Designing a minibinder for an Actinomycetota serine/threonine protein kinase

A tryptophan sits on a helix of the target, one turn from a pair of glycines, in a site that also offers several tyrosines and histidines. The target is a serine/threonine protein kinase from Actinomycetota, possibly a single domain of it.

Target sequence: MEDVERCPGCGIVLPVVIGVGHTYMLGSPSCWRGYGGLLAAQYADQRRMAFHQLVVDAYAVQHPGGSLPQQVQSVGIHLMTLALVLEDGAGPESGPSLHRAMVMRPVFHPLTRPDSVGALTFDHVPLGGSVSLTQRSAYEWARSAWEAWAAHHETVDQWLRTSGLR

Starting binder, 78 residues: SDDEEEVEELLEAAREIADEVKEGDDSDLDEAIEKVRKLEESVEGKRKDPPFFNYMYEEVEDLIAYIDYLLAKRLERR

Predicted starting complex, target first:
């Protein structure tokens, strides 16, 4: 029987992987490898790159780091982007320009991590097959992650208003 | 700007490492692992408090995840 490990970020249970973990992202080595595989599928297909930012946002909010300023800022910016995409109808391809607009205005502070960061994890997204089905699966994953942070939606709204994006 | 140029250099380095891992033979794996670790150190050292958040540094971090995946697949085959 193969040993398994639970990701401390998103909670996914995967076979143990011996490898280098990420220095600041809270996640198991097996989860990190799985995320890398999802990215590999996207980099191989320009049509999947159209929603690459959604995948990045969903993964980031499920693997919040500690209280270092960069880690706090990352969680805040990714939650703001999810709100715009999922609630305001922004296309996920606009994420990079939205991130550039988010600097300088809000004062980010640490958010208490929810008990669950969402029931769906990166493995909800198929690595191949229909692009539209894969995109829908990515939206489902991102919505699951976004809703897990519901206690902080008012704070995220305040940050969006401070940035001039609402 | 200087930050955008630095990020572009890191992106290019990351893409070169990814290509080496995809196309290289097993004798180059230890060198690729060291290159990835130095890239990780460079990104961490350039990441700064607000307002210096830059989406392109985040893209470099995603490329690092991709490279780690490629390396892991190569090591499993060895």
């Amino acid at each position: 029987m193969e040993d398994v490990e639970r990701c401390p970020g998103c909670g996914i249970v995967l076979p143990v992987v011996i490898g280098v973990g990420h220095t600041y992202m809270l996640g198991s080595p097996s989860c990190w490898r799985g995320y890398g595989g999802l990215l590999a599928a996207q980099y191989a297909d320009q049509r999947r790159m159209a929603f690459h930012q959604l995948v990045v946002d969903a993964y980031a909010v499920q693997h919040p780091g500690g209280s270092l300023p960069q880690q706090v800022q990352s969680v805040g910016i990714h939650l703001m982007t999810l709100a715009l995409v999922l609630e305001d109808g922004a296309g996920p391809e606009s994420g990079p320009s939205l991130h550039r607009a988010m600097v300088m205005r809000p004062v980010f502070h640490p958010l208490t991590r929810p008990d669950s960061v969402g029931a769906l994890t990166f493995d909800h997204v198929p690595l191949g097959g229909s692009v539209s089905l894969t995109q829908r699966s990515a939206y489902e994953w991102a919505r699951s992650a976004w809703e897990a942070w519901a206690a902080h939606h008012e704070t995220v709204d305040q940050w969006l208003r401070t940035s001039g994006l609402r | 700007s200087d930050d955008e140029e630095e990020v572009e250099e890191l992106l290019e380095a990351a893409r070169e490492i990814a290509d080496e891992v995809k196309e290289g033979d097993d004798s180059d794996l230890d060198e690729a692992i060291e290159k990835v670790r130095k890239l990780e150190e460079s990104v961490e050292g350039k990441r700064k408090d607000p307002p210096f958040f830059n989406y392109m540094y985040e893209e470099v971090e995603d490329l690092i995840a991709y490279i780690d995946y490629l390396l892991a697949k190569r090591l499993e085959r060895r």

All structures here are computed, and each outcome reflects a prediction about the interface rather than a measured affinity.

The starting binder mainly uses helix 3. Its Glu58 and Asp62 hydrogen-bond to target His78 and Tyr35 respectively, and its Ala65 rests against that tryptophan, Trp32. The preceding binder loop reaches target Pro69 and Gln70. Each trial mutates the working design, the best so far, and is judged against it.

Trial 1. Is the F52V variant worse at binding than the starting design?

Prediction: No, it's better. Binder Phe52, in the loop, has no steady partner, and valine just grazes target Gln73. Nearby, binder Arg47 gains a hydrogen bond to target Thr23, and binder Phe53 meets target Val103. The smaller side chain may let the loop settle. F52V is kept.

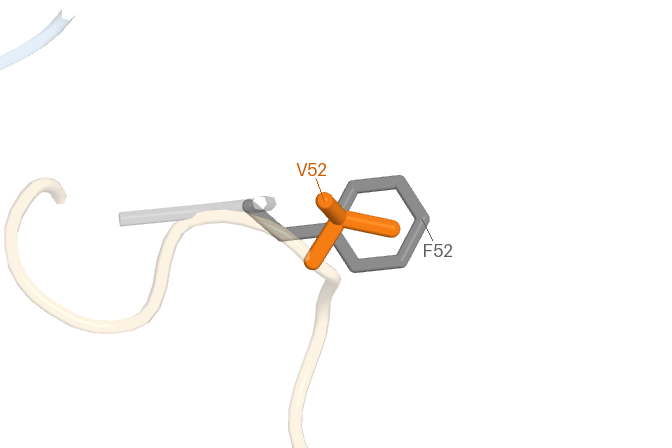
F52V, with the old side chain gray and the new one orange; target residues, blue in close-ups, are too distant to appear here. Dashes in these pictures mark polar contacts in a single prediction; a bond that most other predictions lack is treated as absent in the text.

Trial 2. Does N54K/Y66K help or hurt?

Prediction: It hurts badly. In the working design, helix 3 residue Asn54 touches target Gln70, while binder Tyr66 covers target Ala40 and Tyr43. The variant cannot be placed reliably, so its contacts are unknown. Positive charges may suit these spots poorly, but neither lysine can be singled out.

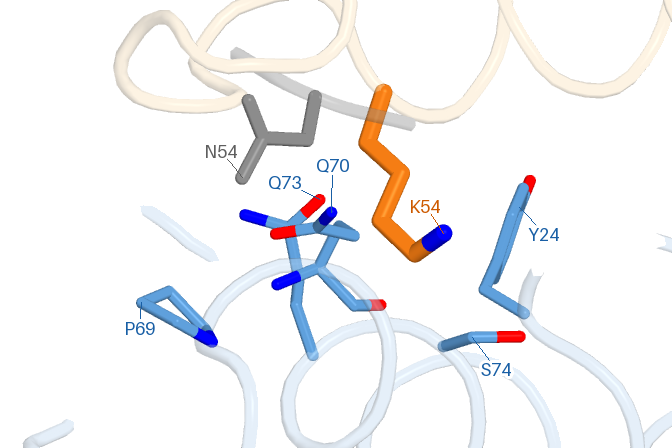
N54K, with the variant laid onto the earlier pose, beside target Tyr24, Gln70, Gln73 and Ser74.

Trial 3. Up, down or flat: how does R47N affect binding?

Prediction: Down. Binder Arg47 hydrogen-bonds to target Thr23 and lies against target Tyr24. Asparagine touches target Gln70 instead, probably lacking the reach to span from loop to loop. Binder Glu61 picks up a bond to target Thr23, but binder Phe53 leaves target Val103.

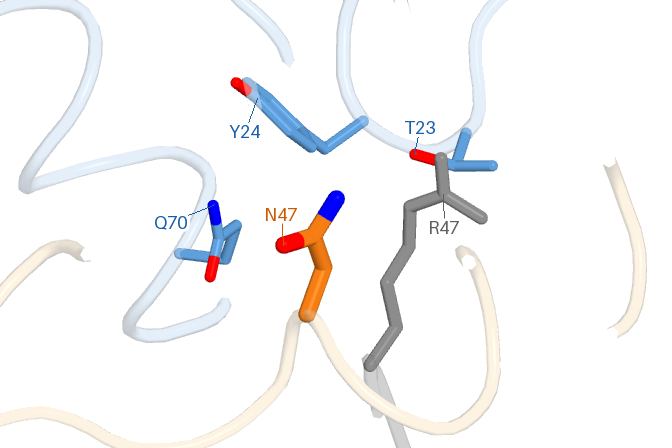
R47N with target Thr23, Tyr24 and Gln70.

Trial 4. Could L63V/Y66W boost affinity for the target?

Prediction: No, it likely reduces binding sharply. On helix 3, Leu63 sits against target Tyr43, which the shorter valine hardly reaches. Binder Trp66 meets the same target residues as the tyrosine, Ala40 and Tyr43, so its bulk wins no new partner. Lost packing, crowding or valine's weak helix preference could be responsible.

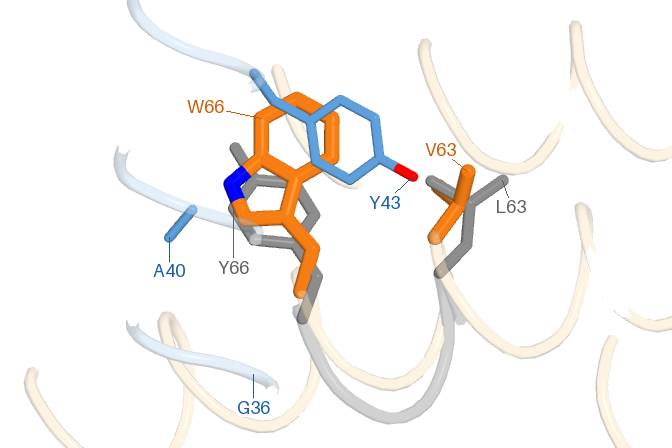
L63V/Y66W with target Gly36, Ala40 and Tyr43.

Trial 5. Does E40L/Y57F bind less well than the working design?

Prediction: No, it binds better. On helix 2, Glu40 has no lasting contact, whereas leucine reaches target His22. Binder position 57, on helix 3, has none with either ring. The new nonpolar contact plausibly helps, although the mutations are not tested apart. Binder Phe53 and Tyr69 gain contacts with target Ser74 and Arg33 respectively, while binder Glu4 loses its salt bridge to target Arg100 and binder Arg47 its bond to target Thr23. Both mutations are kept.

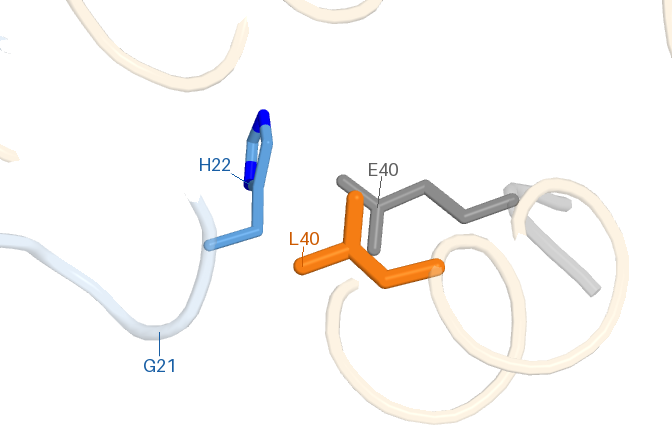
E40L with target Gly21 and His22.

Trial 6. Does Y55L/D68R help or hurt?

Prediction: It hurts greatly. Both sites are on helix 3. Binder Asp68 forms a salt bridge with target Arg33 and touches target Val20; arginine trades these for target Trp32 and presumably repels its former charged partner. Binder Leu55 retains the tyrosine's contact with target His99 and adds target Ile77, while binder Asp62 loses target Tyr35. Charge reversal is a reasonable suspect, but either mutation could do the damage.

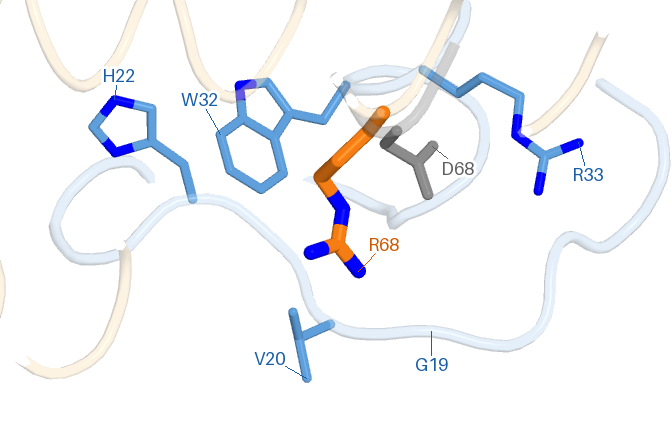
D68R with target Val20, His22, Trp32 and Arg33.

Trial 7. Does binding go up, go down or stay flat with L11E/Y66A?

Prediction: Up. Binder Ala66 keeps the tyrosine's partners, target Ala40 and Tyr43, and adds target Leu39. Position 11, on binder helix 1, has no steady contact before or after. The binder shifts: its Leu40 reaches target Trp32 and its Arg47 bonds to target Thr23 again, though its Phe53 leaves target Ser74 and Ile77. A methyl group may let the helices nest more closely, but alanine's share is not isolated. Both mutations join the working design.

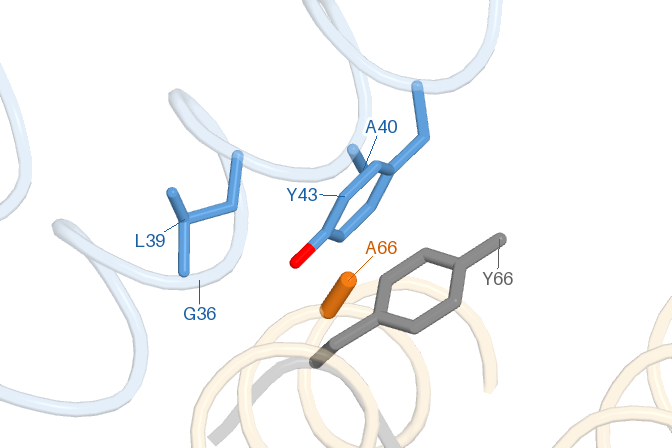
Y66A with target Gly36, Leu39, Ala40 and Tyr43.

Trial 8. Could D49S/F53Y strengthen binding?

Prediction: No, it likely weakens it. In the binder loop, Ser49 loses aspartate's faint contact with target Pro69. Binder Phe53 rests on target Arg100 and Met104; tyrosine moves to target Ser74 and Ile77, with a hydrogen bond to target His99 and a backbone bond to target Gln73. Its neighbours Val52 and Asn54 lose hydrogen bonds, so the rearrangement may cost more than it returns.

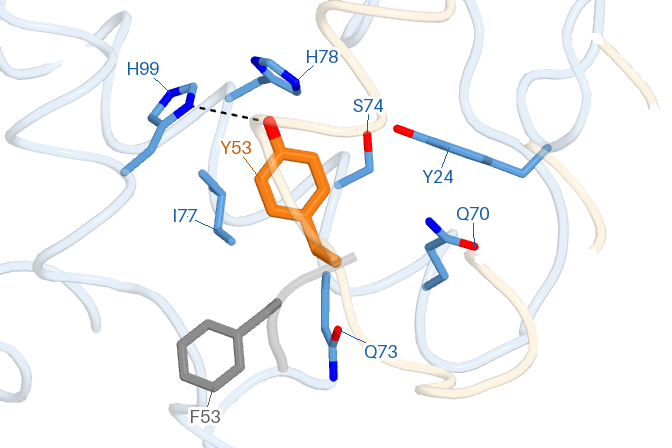
F53Y, with the old binder laid onto the new pose, near target Gln73, Ser74, Ile77 and His99.

Trial 9. Is R37K/E44Q worse at binding than the working design?

Prediction: Yes, far worse. On helix 2, Arg37 brushes target Val20 and binder Glu44 leans on target Thr23; neither replacement holds a contact. Binder Leu40 also parts from target Trp32, and binder Pro51 from target Gln73. These chemically mild mutations seem to disturb the wider fit.

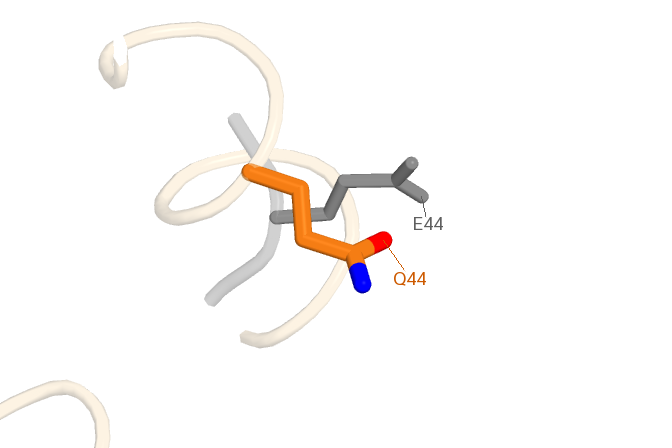
E44Q, with the old binder laid onto the new pose and no target residue near enough to draw.

Trial 10. Does A65M help or hurt?

Prediction: It hurts considerably. Binder Ala65 touches target Trp32, and methionine extends to target Tyr35 and Leu39 as well. Yet binder Leu40 loses target Val20 and Trp32, and binder Arg47 loses target Gln70. The longer side chain probably acts as a wedge beneath helix 3.

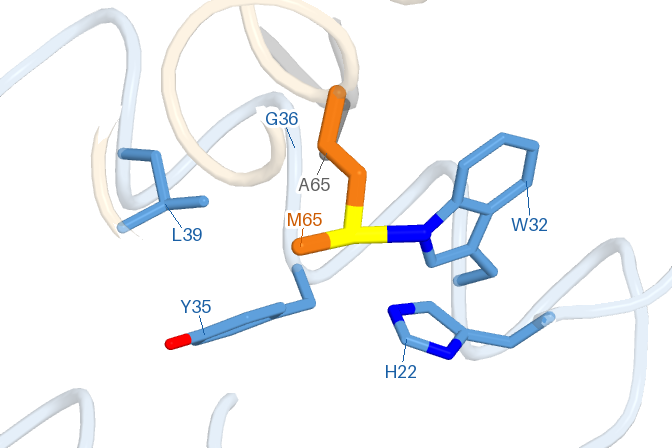
A65M with target His22, Trp32, Tyr35 and Leu39.

Trial 11. Up, down or flat: where does N54L take binding?

Prediction: Far down. Binder Asn54, early in helix 3, hydrogen-bonds to target Gln70. Leucine's side chain cannot, and lies against target Tyr24 and Ser74 instead. Binder Leu40 and Arg47 lose contacts too, suggesting that the amide helps hold the binder in register.

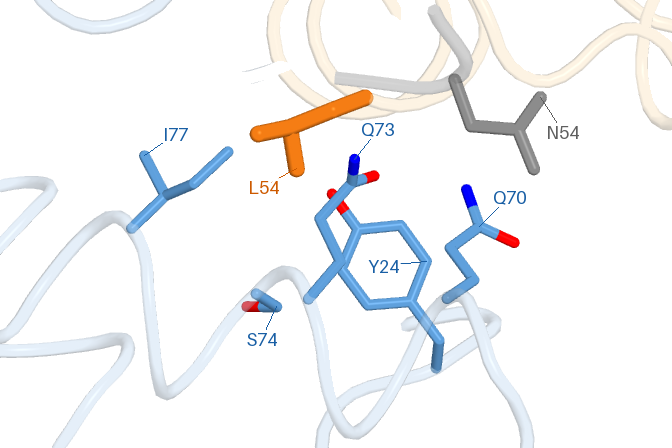
N54L with target Tyr24, Gln70 and Ser74.

Trial 12. Could E44P raise affinity?

Prediction: No, it likely lowers it steeply. Proline gives up the contact of binder Glu44 with target Thr23 and, lacking a backbone amide hydrogen, may distort helix 2. Binder Phe53 gains target Gln73 and Ser74, but binder Arg47 loses its bond to target Thr23 and binder Leu40 leaves target Trp32.

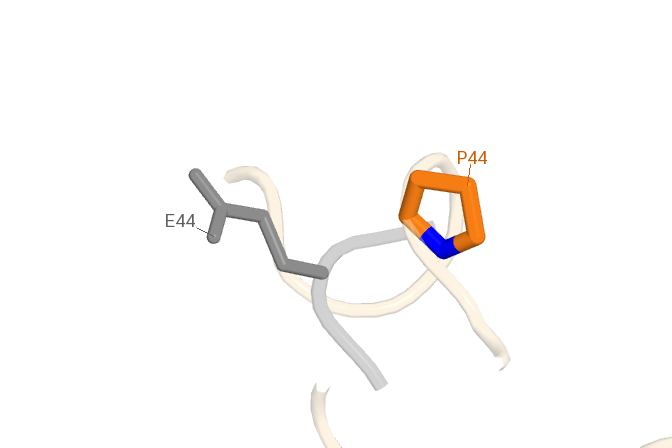
E44P, with the old binder overlaid on the new pose and no target residue within drawing range.

Trial 13. Is P51L/N54L a weaker binder than the working design?

Prediction: Yes, much weaker. Binder Pro51, in the loop, nestles against target Pro69, Gln70 and Gln73, with a backbone hydrogen bond to the last. The pose changes, and leucine meets target Gln73, Ile77 and Arg105 without that bond. Binder Leu54 again forfeits the bond to target Gln70. N54L is very costly alone, so the role of P51L remains unclear.

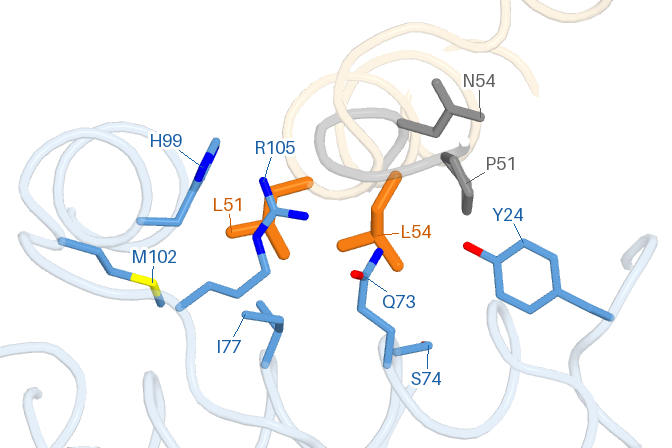
P51L/N54L, with the old binder laid onto the new pose, near target Gln73, Ser74, Ile77 and Arg105.

Trial 14. Does P51L/L63Y help or hurt?

Prediction: It hurts severely. Binder Leu51 keeps target Pro69 and the backbone bond to target Gln73, but loses target Gln70. Binder Tyr63 touches target Tyr43 as leucine does, while binder Leu40 and Arg47 shed contacts. Proline's rigidity may help shape the loop, though this pair alone cannot show it.

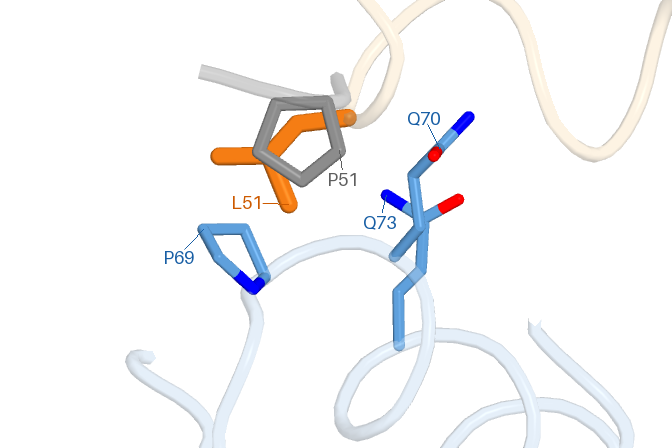
P51L with target Pro69, Gln70 and Gln73.

Trial 15. Up, down or flat: what does V43A/E44Q do to binding?

Prediction: Down, by a lot. Position 43 on helix 2 has no steady contact either way, and binder Gln44 lacks glutamate's contact with target Thr23. The binder moves, and its Leu40 leaves target Val20 and Trp32. Each variant replacing binder Glu44 fares badly, which suggests it matters, although glutamine is never tried alone.

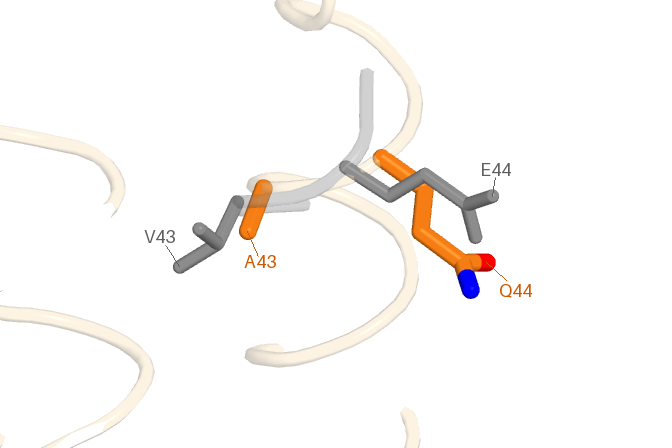
V43A/E44Q, with the old binder laid onto the new pose and no target residue close enough to show.

Trial 16. Could L63Y alone improve binding?

Prediction: No, it likely reduces it. Either side chain contacts target Tyr43, but with tyrosine, binder Leu40 loses target Val20 and Trp32, and binder Arg47 its bond to target Thr23. The larger ring may nudge helix 3. The drop is milder than in trial 14, implying that P51L adds harm there.

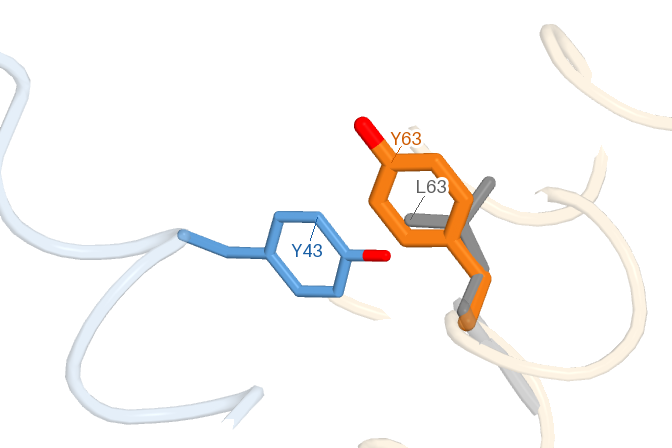
L63Y with target Tyr43.

Trial 17. Is Y55L alone worse at binding than the working design?

Prediction: Yes, far worse. Binder Tyr55 lies among target Ile77, His99 and Val103. Leucine exchanges the first for target Arg100, the pose shifts, and binder Leu40 and Arg47 lose contacts. The broad aromatic ring probably seats this end of helix 3, so D68R need not be the sole cause in trial 6.

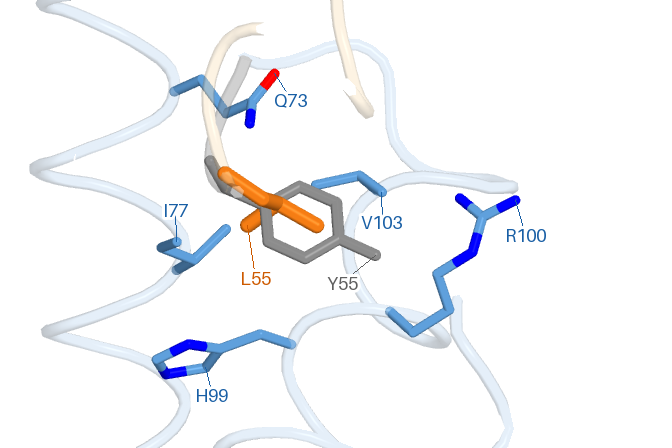
Y55L with target Ile77, His99, Arg100 and Val103.

Trial 18. Does D49E/L70A help or hurt?

Prediction: It hurts. Binder position 49 skims target Pro69 with either acid. On helix 3, Leu70 touches target Ala40, which alanine no longer holds, and binder Glu61 loses its bond to the backbone of target Thr23. Lost nonpolar packing is a plausible cause, though the two mutations are not separated.

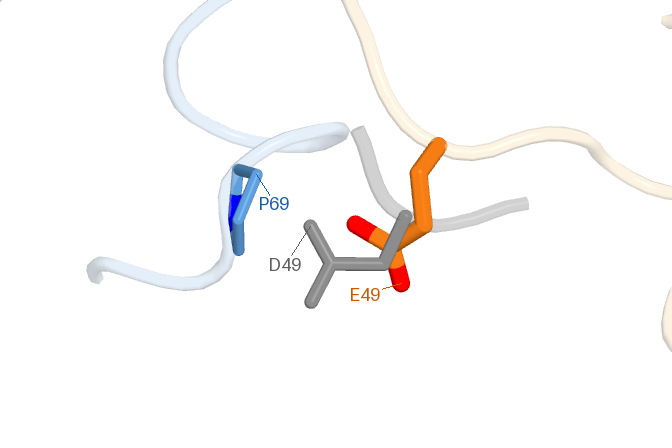
D49E with target Pro69.

The best design overall comes from trial 7 and carries L11E/E40L/F52V/Y57F/Y66A. It is predicted to bind far better than the start, and its interface is modelled with confidence.

Final binder: SDDEEEVEELEEAAREIADEVKEGDDSDLDEAIEKVRKLLESVEGKRKDPPVFNYMFEEVEDLIAAIDYLLAKRLERR

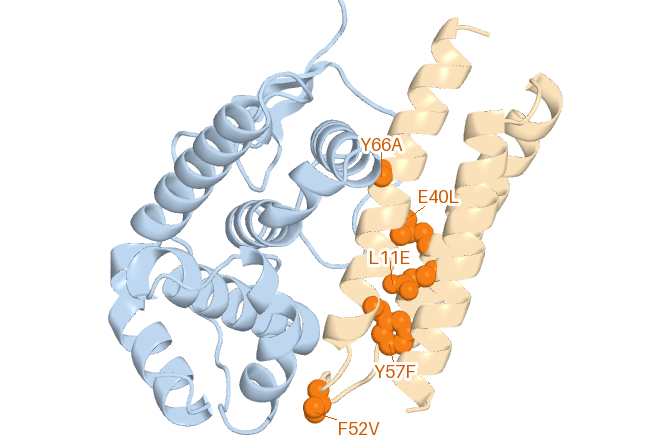
The final complex, with the target pale blue, the binder pale orange and side chains that differ from the start as orange spheres.

The predictions favor an interface carried by binder helix 3, with small side chains facing the target helix that runs from Trp32 to Tyr43. That means alanine at binder positions 65 and 66, flanked by leucines at 63 and 70. They also favor an amide at 54 for target Gln70 and an aromatic ring at 55 for target Ile77, His99 and Val103. Acids supply much of the modelled polar network: binder Glu58 pairs with target Tyr24 and His78, binder Glu59 with target Tyr43 and His52, binder Glu61 with target His22 and Thr23, binder Asp62 with target Tyr35, and binder Asp68 with target Arg33, though none is mutated alone.

Outside that helix, the favored binder has nonpolar Leu40 against target Val20 and Trp32, its Glu44 and long Arg47 at target Thr23, and a loop with proline, valine and phenylalanine at 51 to 53. The predictions argue against extra bulk at binder positions 63, 65 and probably 66, leucine at 54 or 55, and proline at 44. Above all, they disfavor local gains that loosen contacts elsewhere, especially the packing of binder Leu40 against target Trp32.